Substitutions in an antibody Fv against a Halieaceae acyl-CoA thioesterase

An aspartate on a beta strand marks this site on the target, an acyl-CoA thioesterase from Halieaceae. Alongside the strand runs a helix that is charged at one end and rich in alanine at the other.

Target sequence, possibly a single domain: MPAFETTIKPRFYETDGLGHISNTVIPAWFEIGRTEFLQSLAGGPGARRRVWLTASIQIDYVAETFYGSDVSVRVTDVKVGNTSLTLFGELWQDGKLTARGSSVLVHMAGEGGGKAPVPDDIREAIAAQFA

Starting Fv: VH: EVQLQQSGAELVKPGASVKLSCTASGFTSSVISIHWVKQRPEQGLEWIGRIFISDGHKKYDPKFQGKATITADTSSNTAYLQLSSLTSEDTAVYYCARLNPKDYWGQGTTLTVSS VL: DIVLTQSQKFMSTSVGDRVSVTCKASQNVGNKVAWYQQKPGQSPKALIYSASTRYSGVPDRFTGSGSGTDFTLTISNVQSEDLAEYFCQQYANSLLTFGGGTKLEIK

Predicted starting complex, target first:
Amino acid sequence: MPAFETTIKPRFYETDGLGHISNTVIPAWFEIGRTEFLQSLAGGPGARRRVWLTASIQIDYVAETFYGSDVSVRVTDVKVGNTSLTLFGELWQDGKLTARGSSVLVHMAGEGGGKAPVPDDIREAIAAQFA
Amino acid sequence: EVQLQQSGAELVKPGASVKLSCTASGFTSSVISIHWVKQRPEQGLEWIGRIFISDGHKKYDPKFQGKATITADTSSNTAYLQLSSLTSEDTAVYYCARLNPKDYWGQGTTLTVSS
Amino acid sequence: DIVLTQSQKFMSTSVGDRVSVTCKASQNVGNKVAWYQQKPGQSPKALIYSASTRYSGVPDRFTGSGSGTDFTLTISNVQSEDLAEYFCQQYANSLLTFGGGTKLEIK
Repeated sequence: MPAFETTIKPRFYETDGLGHISNTVIPAWFEIGRTEFLQSLAGGPGARRRVWLTASIQIDYVAETFYGSDVSVRVTDVKVGNTSLTLFGELWQDGKLTARGSSVLVHMAGEGGGKAPVPDDIREAIAAQFA
Repeated sequence: EVQLQQSGAELVKPGASVKLSCTASGFTSSVISIHWVKQRPEQGLEWIGRIFISDGHKKYDPKFQGKATITADTSSNTAYLQLSSLTSEDTAVYYCARLNPKDYWGQGTTLTVSS
Repeated sequence: DIVLTQSQKFMSTSVGDRVSVTCKASQNVGNKVAWYQQKPGQSPKALIYSASTRYSGVPDRFTGSGSGTDFTLTISNVQSEDLAEYFCQQYANSLLTFGGGTKLEIK
């Protein structure tokens, strides 16, 4: 039941000395997922560009992720604050959960403007996508 | 499973205020927006406004500004609609709902304003 | 506010017929239109969103069409349980509005 999903094909150079995907790759894959998710909320080409600052990330490594099979990156829930979003995500490979994480993103008013409220159109898009 | 449970019918006098409630349960997402909709007898649906329960962010249709106050209590997943300075024009069924594209409606609360 | 006009307040039809309920928006709403059914004594129930997408459990005889300003809900093979009022609703911006409704009578 993920609200957003994208697929990543692991690369050989992303492996560690133990034959698994390096733990330092996992945050980058979560970043791909949340970037694509945020782009999907913006409504496509010509939509107003929003600036989001990553304030924190948290990752739990649940199982090993391996080279040779595609990985599903999912955004499973969103918590909407006044100026921030908390995105919850999962990595899945071959039907198994391999990582779980969260990211806090702060909405920034244009250059030099500090924090700004999450825009109404973004709130409505998130509400429409999640139960 | 997923439910919006509304408070019971109200009979009130003109000039009074009333506060209606709507409690959400069974949702799997932390993003909950609750809309309020008015339906006068034998008439159509009027959107009043909506609130995000998590941080209280709200919007109103301009014609309900000053009449309606929408609030929420995050700990109980409850939204409230307060109507002030009641008149006979406020006699209606009031629904809370999750909308667009979600479709969950409460059972409605009948408000009768009568002298 | 974006005004939605349902020009026919009442329509009468027979079981098995095809009927179309129209909705005109005062400005372009893209495909951000939903259709609701309200049977007597019940809460509204959504049929269609995004102009043409059926909600889960909605019979195939209900179809939505249109974009921009002109929208249609078509009920093919009308059944006796389709006795209801039908509303269009736009959500193109954060100020939602409903059409005035069309009551469908079945002979």

Every structure here is modelled, and every effect comes from comparing predicted interfaces rather than from measurement. Antibody residues are marked HC (heavy chain) or LC (light chain) and numbered sequentially along each chain; unmarked residues belong to the target.

At the start, the first HC loop (CDR-H1) meets the strand around D77, CDR-H2 faces D120, R123 and E124 on the helix, and CDR-H3 reaches A128 and the tail at F130. Each candidate is built on, and compared with, the working design, meaning the best so far.

1. The HC takes F to I at position 27 and R to L at position 98. HC F27 grazes A131, while HC R98 hydrogen-bonds to the F130 backbone. The candidate ranks lower and is dropped, with no reliable pose to inspect. Leucine cannot donate arginine's side-chain hydrogen bond, a plausible cost, though either substitution could be responsible.

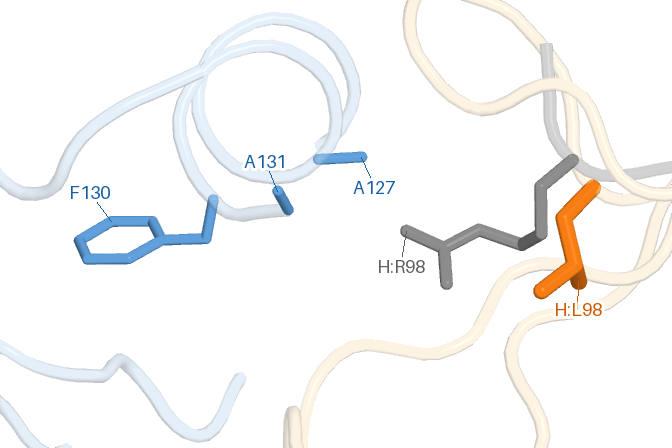
HC R to L at position 98 beside A127, F130 and A131, with the old side chain gray, the new one orange and target residues blue. Dashes in these pictures mark polar contacts in a single prediction; the text follows the consensus of the predictions, so the two can differ.

2. The substitution is S to G at LC position 94, where serine lightly brushes D120 and E124. The predicted effect is negative, so serine stays. The Fv's placement becomes uncertain, and such faint starting contacts do little to explain why.

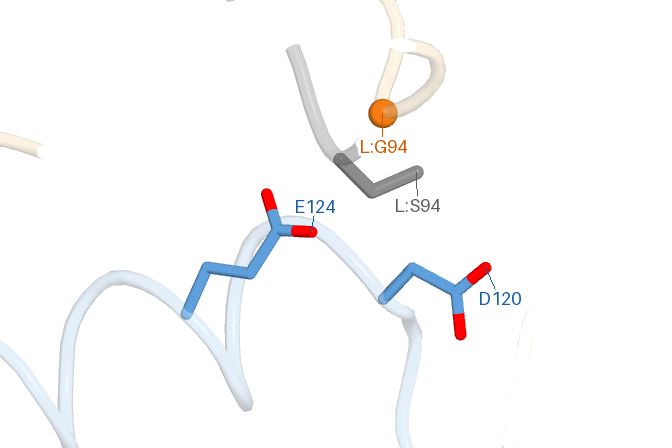
LC S to G at position 94, near D120 and E124.

3. The HC changes S to R at position 29, F to N at position 52 and D to E at position 55. HC S29 hydrogen-bonds to D77 and lies against F130 and A131; HC F52 rests on R123 and A127; HC D55 bonds to the N82 backbone and forms a salt bridge with R123. The calculation disfavors the set, which is discarded. No dependable complex emerges, but crowding near D77, lost aromatic packing and an overlong acidic side chain are all possible causes.

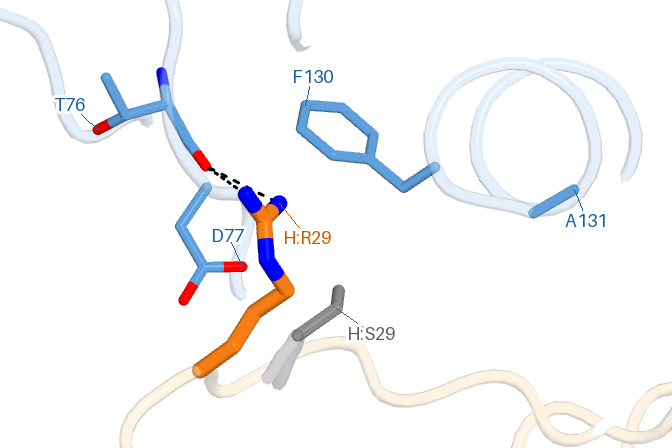
HC S to R at position 29, with T76, D77, F130 and A131.

4. Y to W at LC position 91 enlarges an aromatic residue that has no lasting target contact. This is predicted to be harmless but brings no gain, and tyrosine remains. Tryptophan also fails to engage the target, while HC V31 loses its contact with V80 at no evident cost.

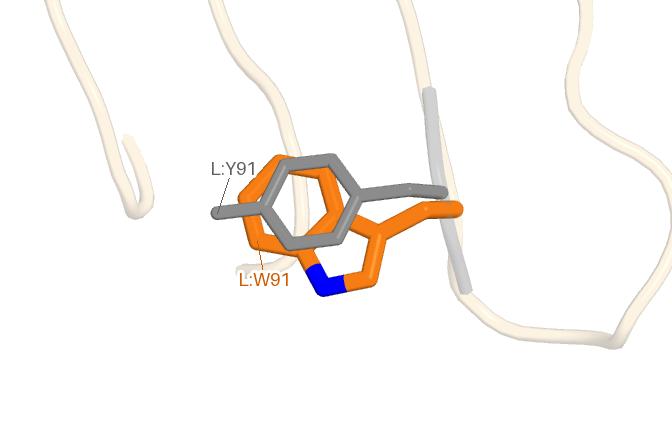
LC Y to W at position 91, with no target residue close enough to draw.

5. In the LC, T to N at position 53 accompanies S to G at position 94. The threonine makes no consistent contact, and the serine skims D120 and E124. The pair is predicted to impair binding and is left out. Its pose is unresolved; since the glycine alone also ranks lower, the asparagine need not be to blame.

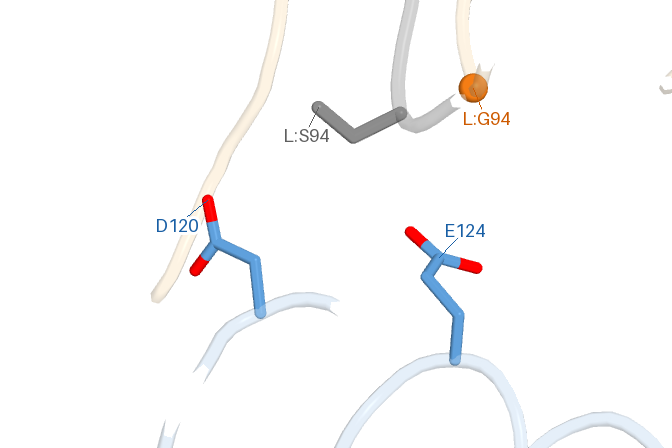
LC S to G at position 94, shown with D120 and E124.

6. K to I at HC position 102 replaces a lysine that loosely borders the stretch from A127 to A131. The candidate ranks lower, leaving the working design unchanged. Without a trustworthy pose, it is unclear whether the lost charge or the branched shape matters.

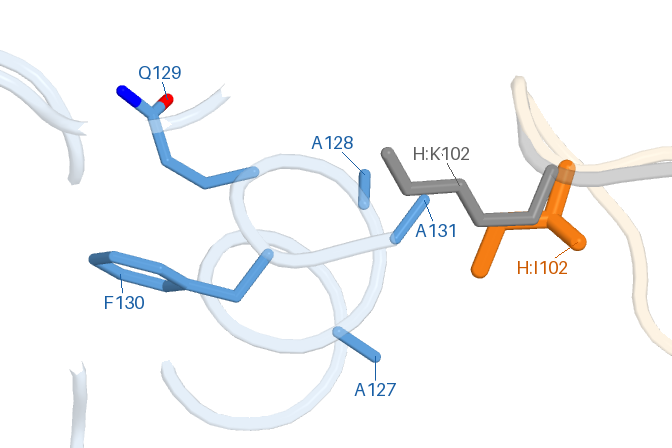
HC K to I at position 102, alongside A127 through A131.

7. The HC receives S to I at position 30 and K to L at position 102. HC S30 hydrogen-bonds to D77 through both backbone and side chain, and also to the V78 backbone; HC K102 grazes the target's tail. The predicted effect is negative, and neither is kept. The geometry is uncertain, though the serine hydroxyl may be lost without adequate packing in return.

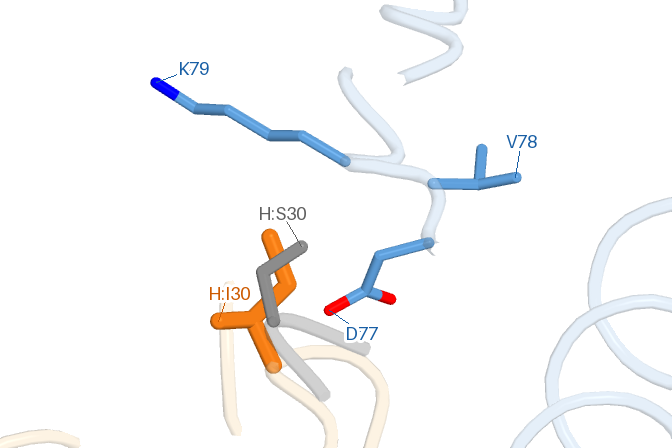
HC S to I at position 30, facing D77, V78 and K79.

8. This candidate combines S to L at HC position 30, K to I at HC position 102 and S to G at LC position 94. HC S30 bonds to D77 and V78, while the other two touch the target only lightly. The calculation favors the combination, and it becomes the working design. HC L30 keeps the backbone bond to D77 and settles against D77 and F88, HC I102 meets A131, and LC G94 has no stable contact. Elsewhere, HC V31 loses V80, and the hydrogen bonds from HC H57 to D120 and HC R98 to F130 disappear. New nonpolar packing plausibly outweighs those losses. No substitution can take sole credit, and the two that rank lower individually may behave differently in company.

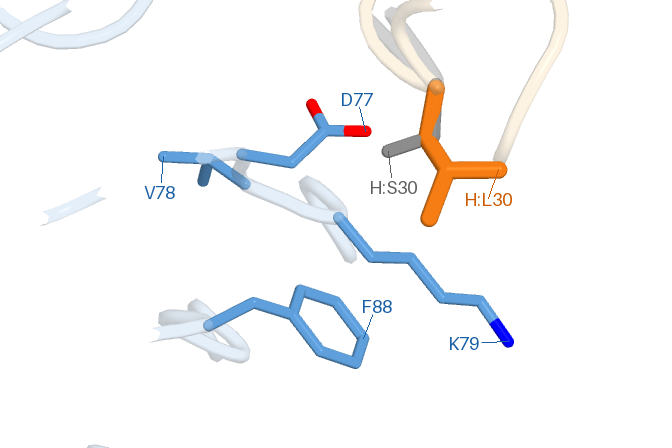
HC S to L at position 30, with D77, V78, K79 and F88.

9. The HC substitutions are F to W at position 52 and L to V at position 99. HC F52 lies over R123 and A127; HC L99 has no persistent contact. The predicted effect is strongly positive, and both are carried forward. HC W52 now reaches V80 and I126 as well, while HC V99 stays off the target. HC D55 gains packing against V80, and HC R50 loses its salt bridge to E124. The larger ring spanning strand and helix is the likeliest explanation, although it is not tested separately.

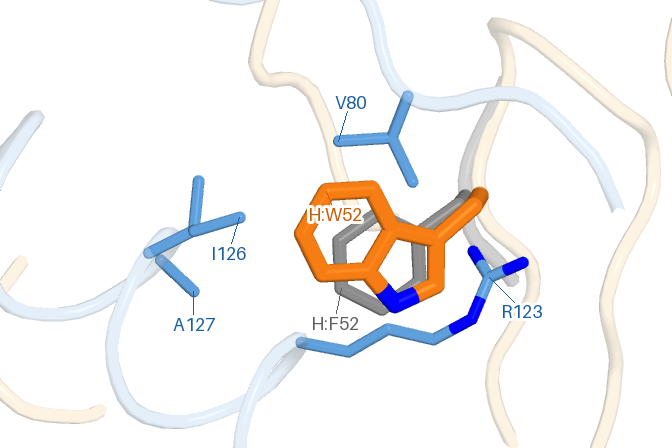
HC F to W at position 52, among V80, R123, I126 and A127.

10. S to M at HC position 29 replaces a serine hydrogen-bonded to D77. It is predicted to be very harmful, so serine is retained. No convincing pose is found. Methionine lacks the hydroxyl and needs more room, suggesting that a small hydrogen-bond donor suits this spot.

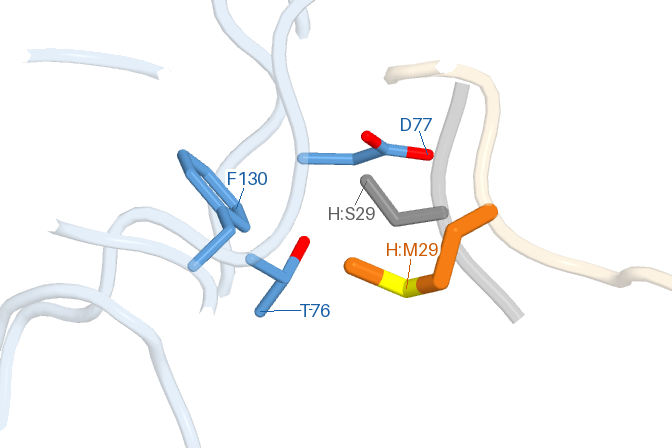
HC S to M at position 29, near T76, D77 and F130.

11. S to L at HC position 33 alters a residue with no regular target contact. This candidate ranks higher and becomes the working design. The leucine only brushes A127, but HC R98 gains a hydrogen bond to the A127 backbone, and the backbone of LC G94 gains one to E124. The benefit may be indirect, with leucine filling space and settling the neighboring loops.

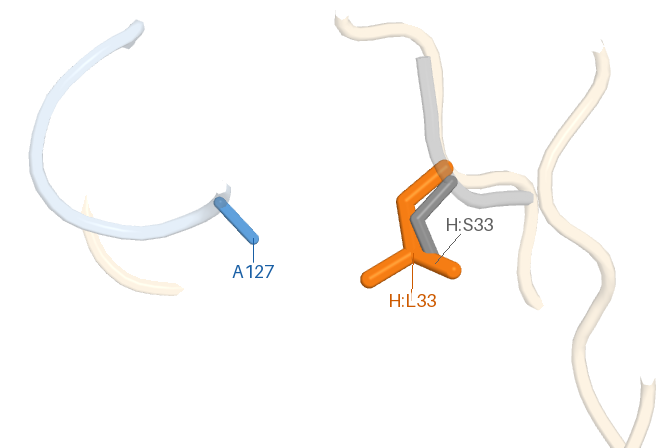
HC S to L at position 33, next to A127.

12. G to S at LC position 94 restores the original residue where glycine's backbone now bonds to E124. The predicted effect is neutral, and glycine stays. Serine makes the same backbone bond, so the side chain appears to matter little in this background, unlike in the starting Fv.

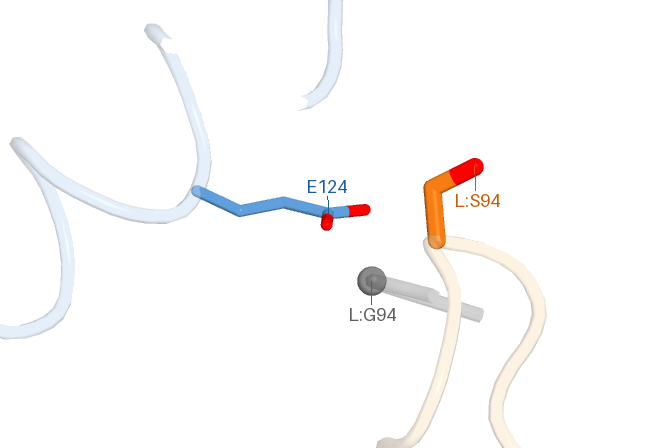
LC G to S at position 94, beside E124.

13. The HC takes S to Y at position 29 and K to Y at position 59. The serine hydrogen-bonds to D77, and the lysine forms a salt bridge with D120. The calculation strongly disfavors the pair, and it is dropped. HC Y29 lies against D77, F130 and A131 without the hydrogen bond, while HC Y59 touches and hydrogen-bonds to D120. HC R50 regains its E124 salt bridge, but HC W52 loses I126. Aromatic bulk seems a poor trade for the original polar pairings, consistent with the methionine result at HC position 29.

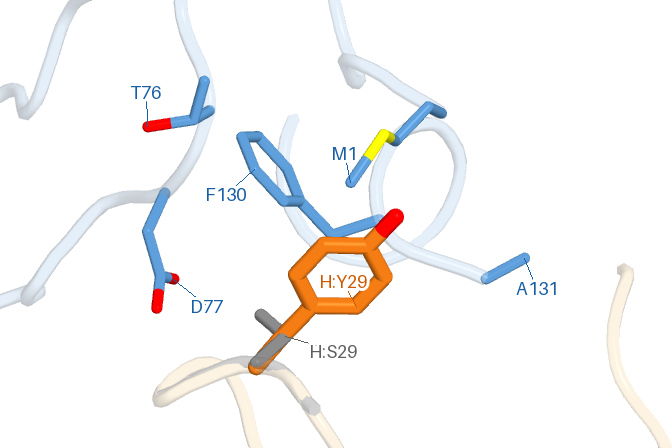
HC S to Y at position 29, with M1, T76, D77, F130 and A131.

14. A to H at LC position 92 changes a residue that does not consistently reach the target. The ranking is essentially unchanged, and alanine is kept. Histidine finds no partner either, which probably explains the indifference.

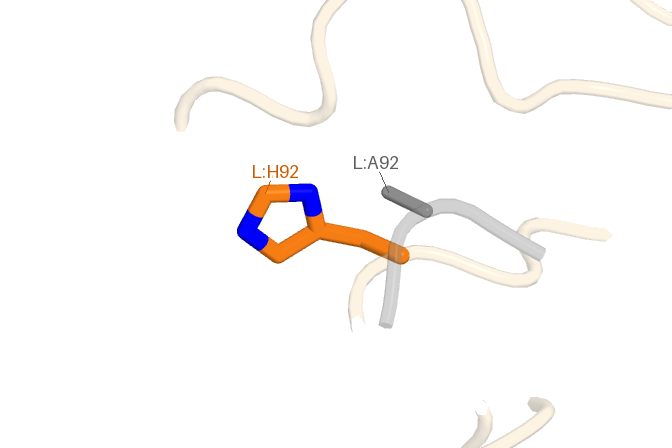
LC A to H at position 92, with no target residue near enough to show.

15. N to Q at HC position 100 lengthens an amide that just grazes A128. It is predicted to be neither helpful nor harmful and is not adopted. Glutamine skims A127 and A128, apparently too lightly to matter.

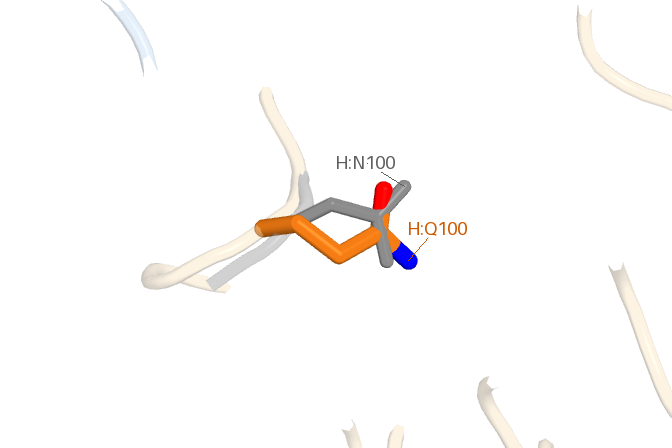
HC N to Q at position 100, with no target residue within drawing range.

16. The HC changes L to H at position 30, S to Y at position 54 and D to Q at position 55. HC L30 bonds to D77 through its backbone and rests against D77, K79 and F88. HC S54 bonds to the V80 backbone, while HC D55 touches V80 and G81, bonds to the N82 backbone and pairs with R123. The candidate ranks far lower and is discarded. With no credible pose, the cause could be poorer packing at F88, crowding at V80, the missing negative charge, or a mixture.

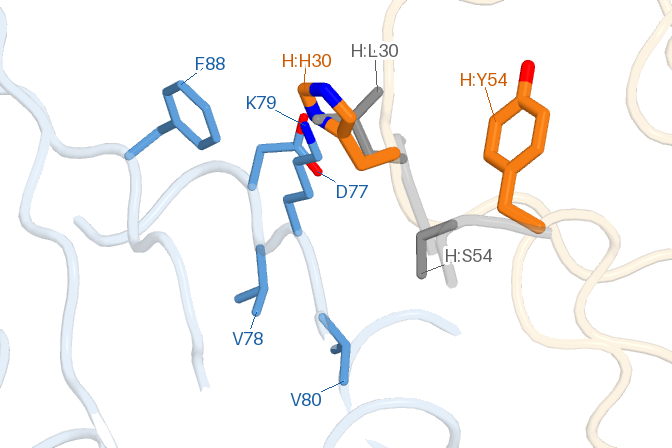
HC L to H at position 30 and S to Y at position 54, with D77, V78, K79, V80 and F88.

17. In the HC, L to S at position 30 comes with I to F at position 102. The leucine covers D77, K79 and F88, and the isoleucine sits against A131. These substitutions are predicted to impair binding, so neither is kept. HC S30 hydrogen-bonds to D77 through backbone and side chain and touches K79, but misses F88; HC F102 has no sustained contact. The restored hydroxyl bond apparently cannot repay the packing lost across the two positions.

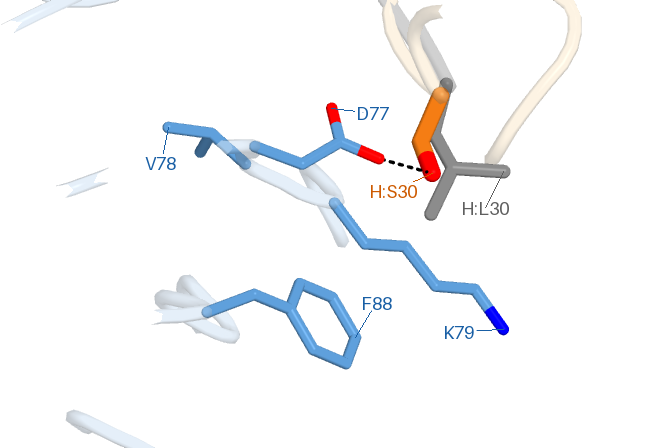
HC L to S at position 30, facing D77, V78, K79 and F88.

The best design overall is candidate 11, which carries HC L30, L33, W52, V99 and I102, plus LC G94. It ranks far higher than the starting Fv, and its interface is predicted with confidence.

Its sequence: VH: EVQLQQSGAELVKPGASVKLSCTASGFTSLVILIHWVKQRPEQGLEWIGRIWISDGHKKYDPKFQGKATITADTSSNTAYLQLSSLTSEDTAVYYCARVNPIDYWGQGTTLTVSS VL: DIVLTQSQKFMSTSVGDRVSVTCKASQNVGNKVAWYQQKPGQSPKALIYSASTRYSGVPDRFTGSGSGTDFTLTISNVQSEDLAEYFCQQYANGLLTFGGGTKLEIK

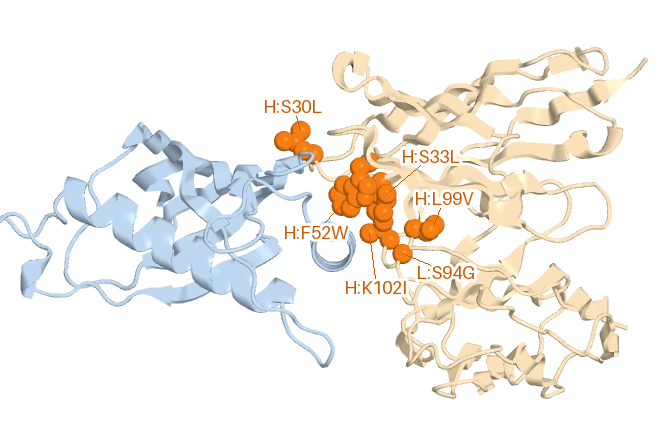
The whole final complex, with the target pale blue, the Fv pale orange and side chains that differ from the start as orange spheres.

So what does this target want? Along the strand, the predictions favor a small donor, serine, at HC position 29 facing D77, followed by a leucine at HC position 30 that reaches F88 while its backbone bonds to D77. Between strand and helix they favor nonpolar packing: HC V31 against V78, I126 and F130, and the broad ring of HC W52 across V80, R123, I126 and A127. Near the tail, HC P101 and I102 cover A131, and HC L33 may help position HC R98 for bonds to the target backbone. Of the adopted substitutions, only HC L33 is shown to help by itself, so the rest are best transferred in their tested groups.

The favored polar pattern is HC S54 at the V80 backbone, acidic HC D55 opposite R123, HC H57 and basic HC K59 at D120, and a backbone bond to E124 from either glycine or serine at LC position 94. The calculations argue against bulky residues at HC position 29 and against combinations that disturb the charge pairs at R123 and D120 or give up packing at F88 and A131. Enlarging residues that scarcely reach the target, at LC positions 91 and 92 or HC position 100, brings no predicted gain.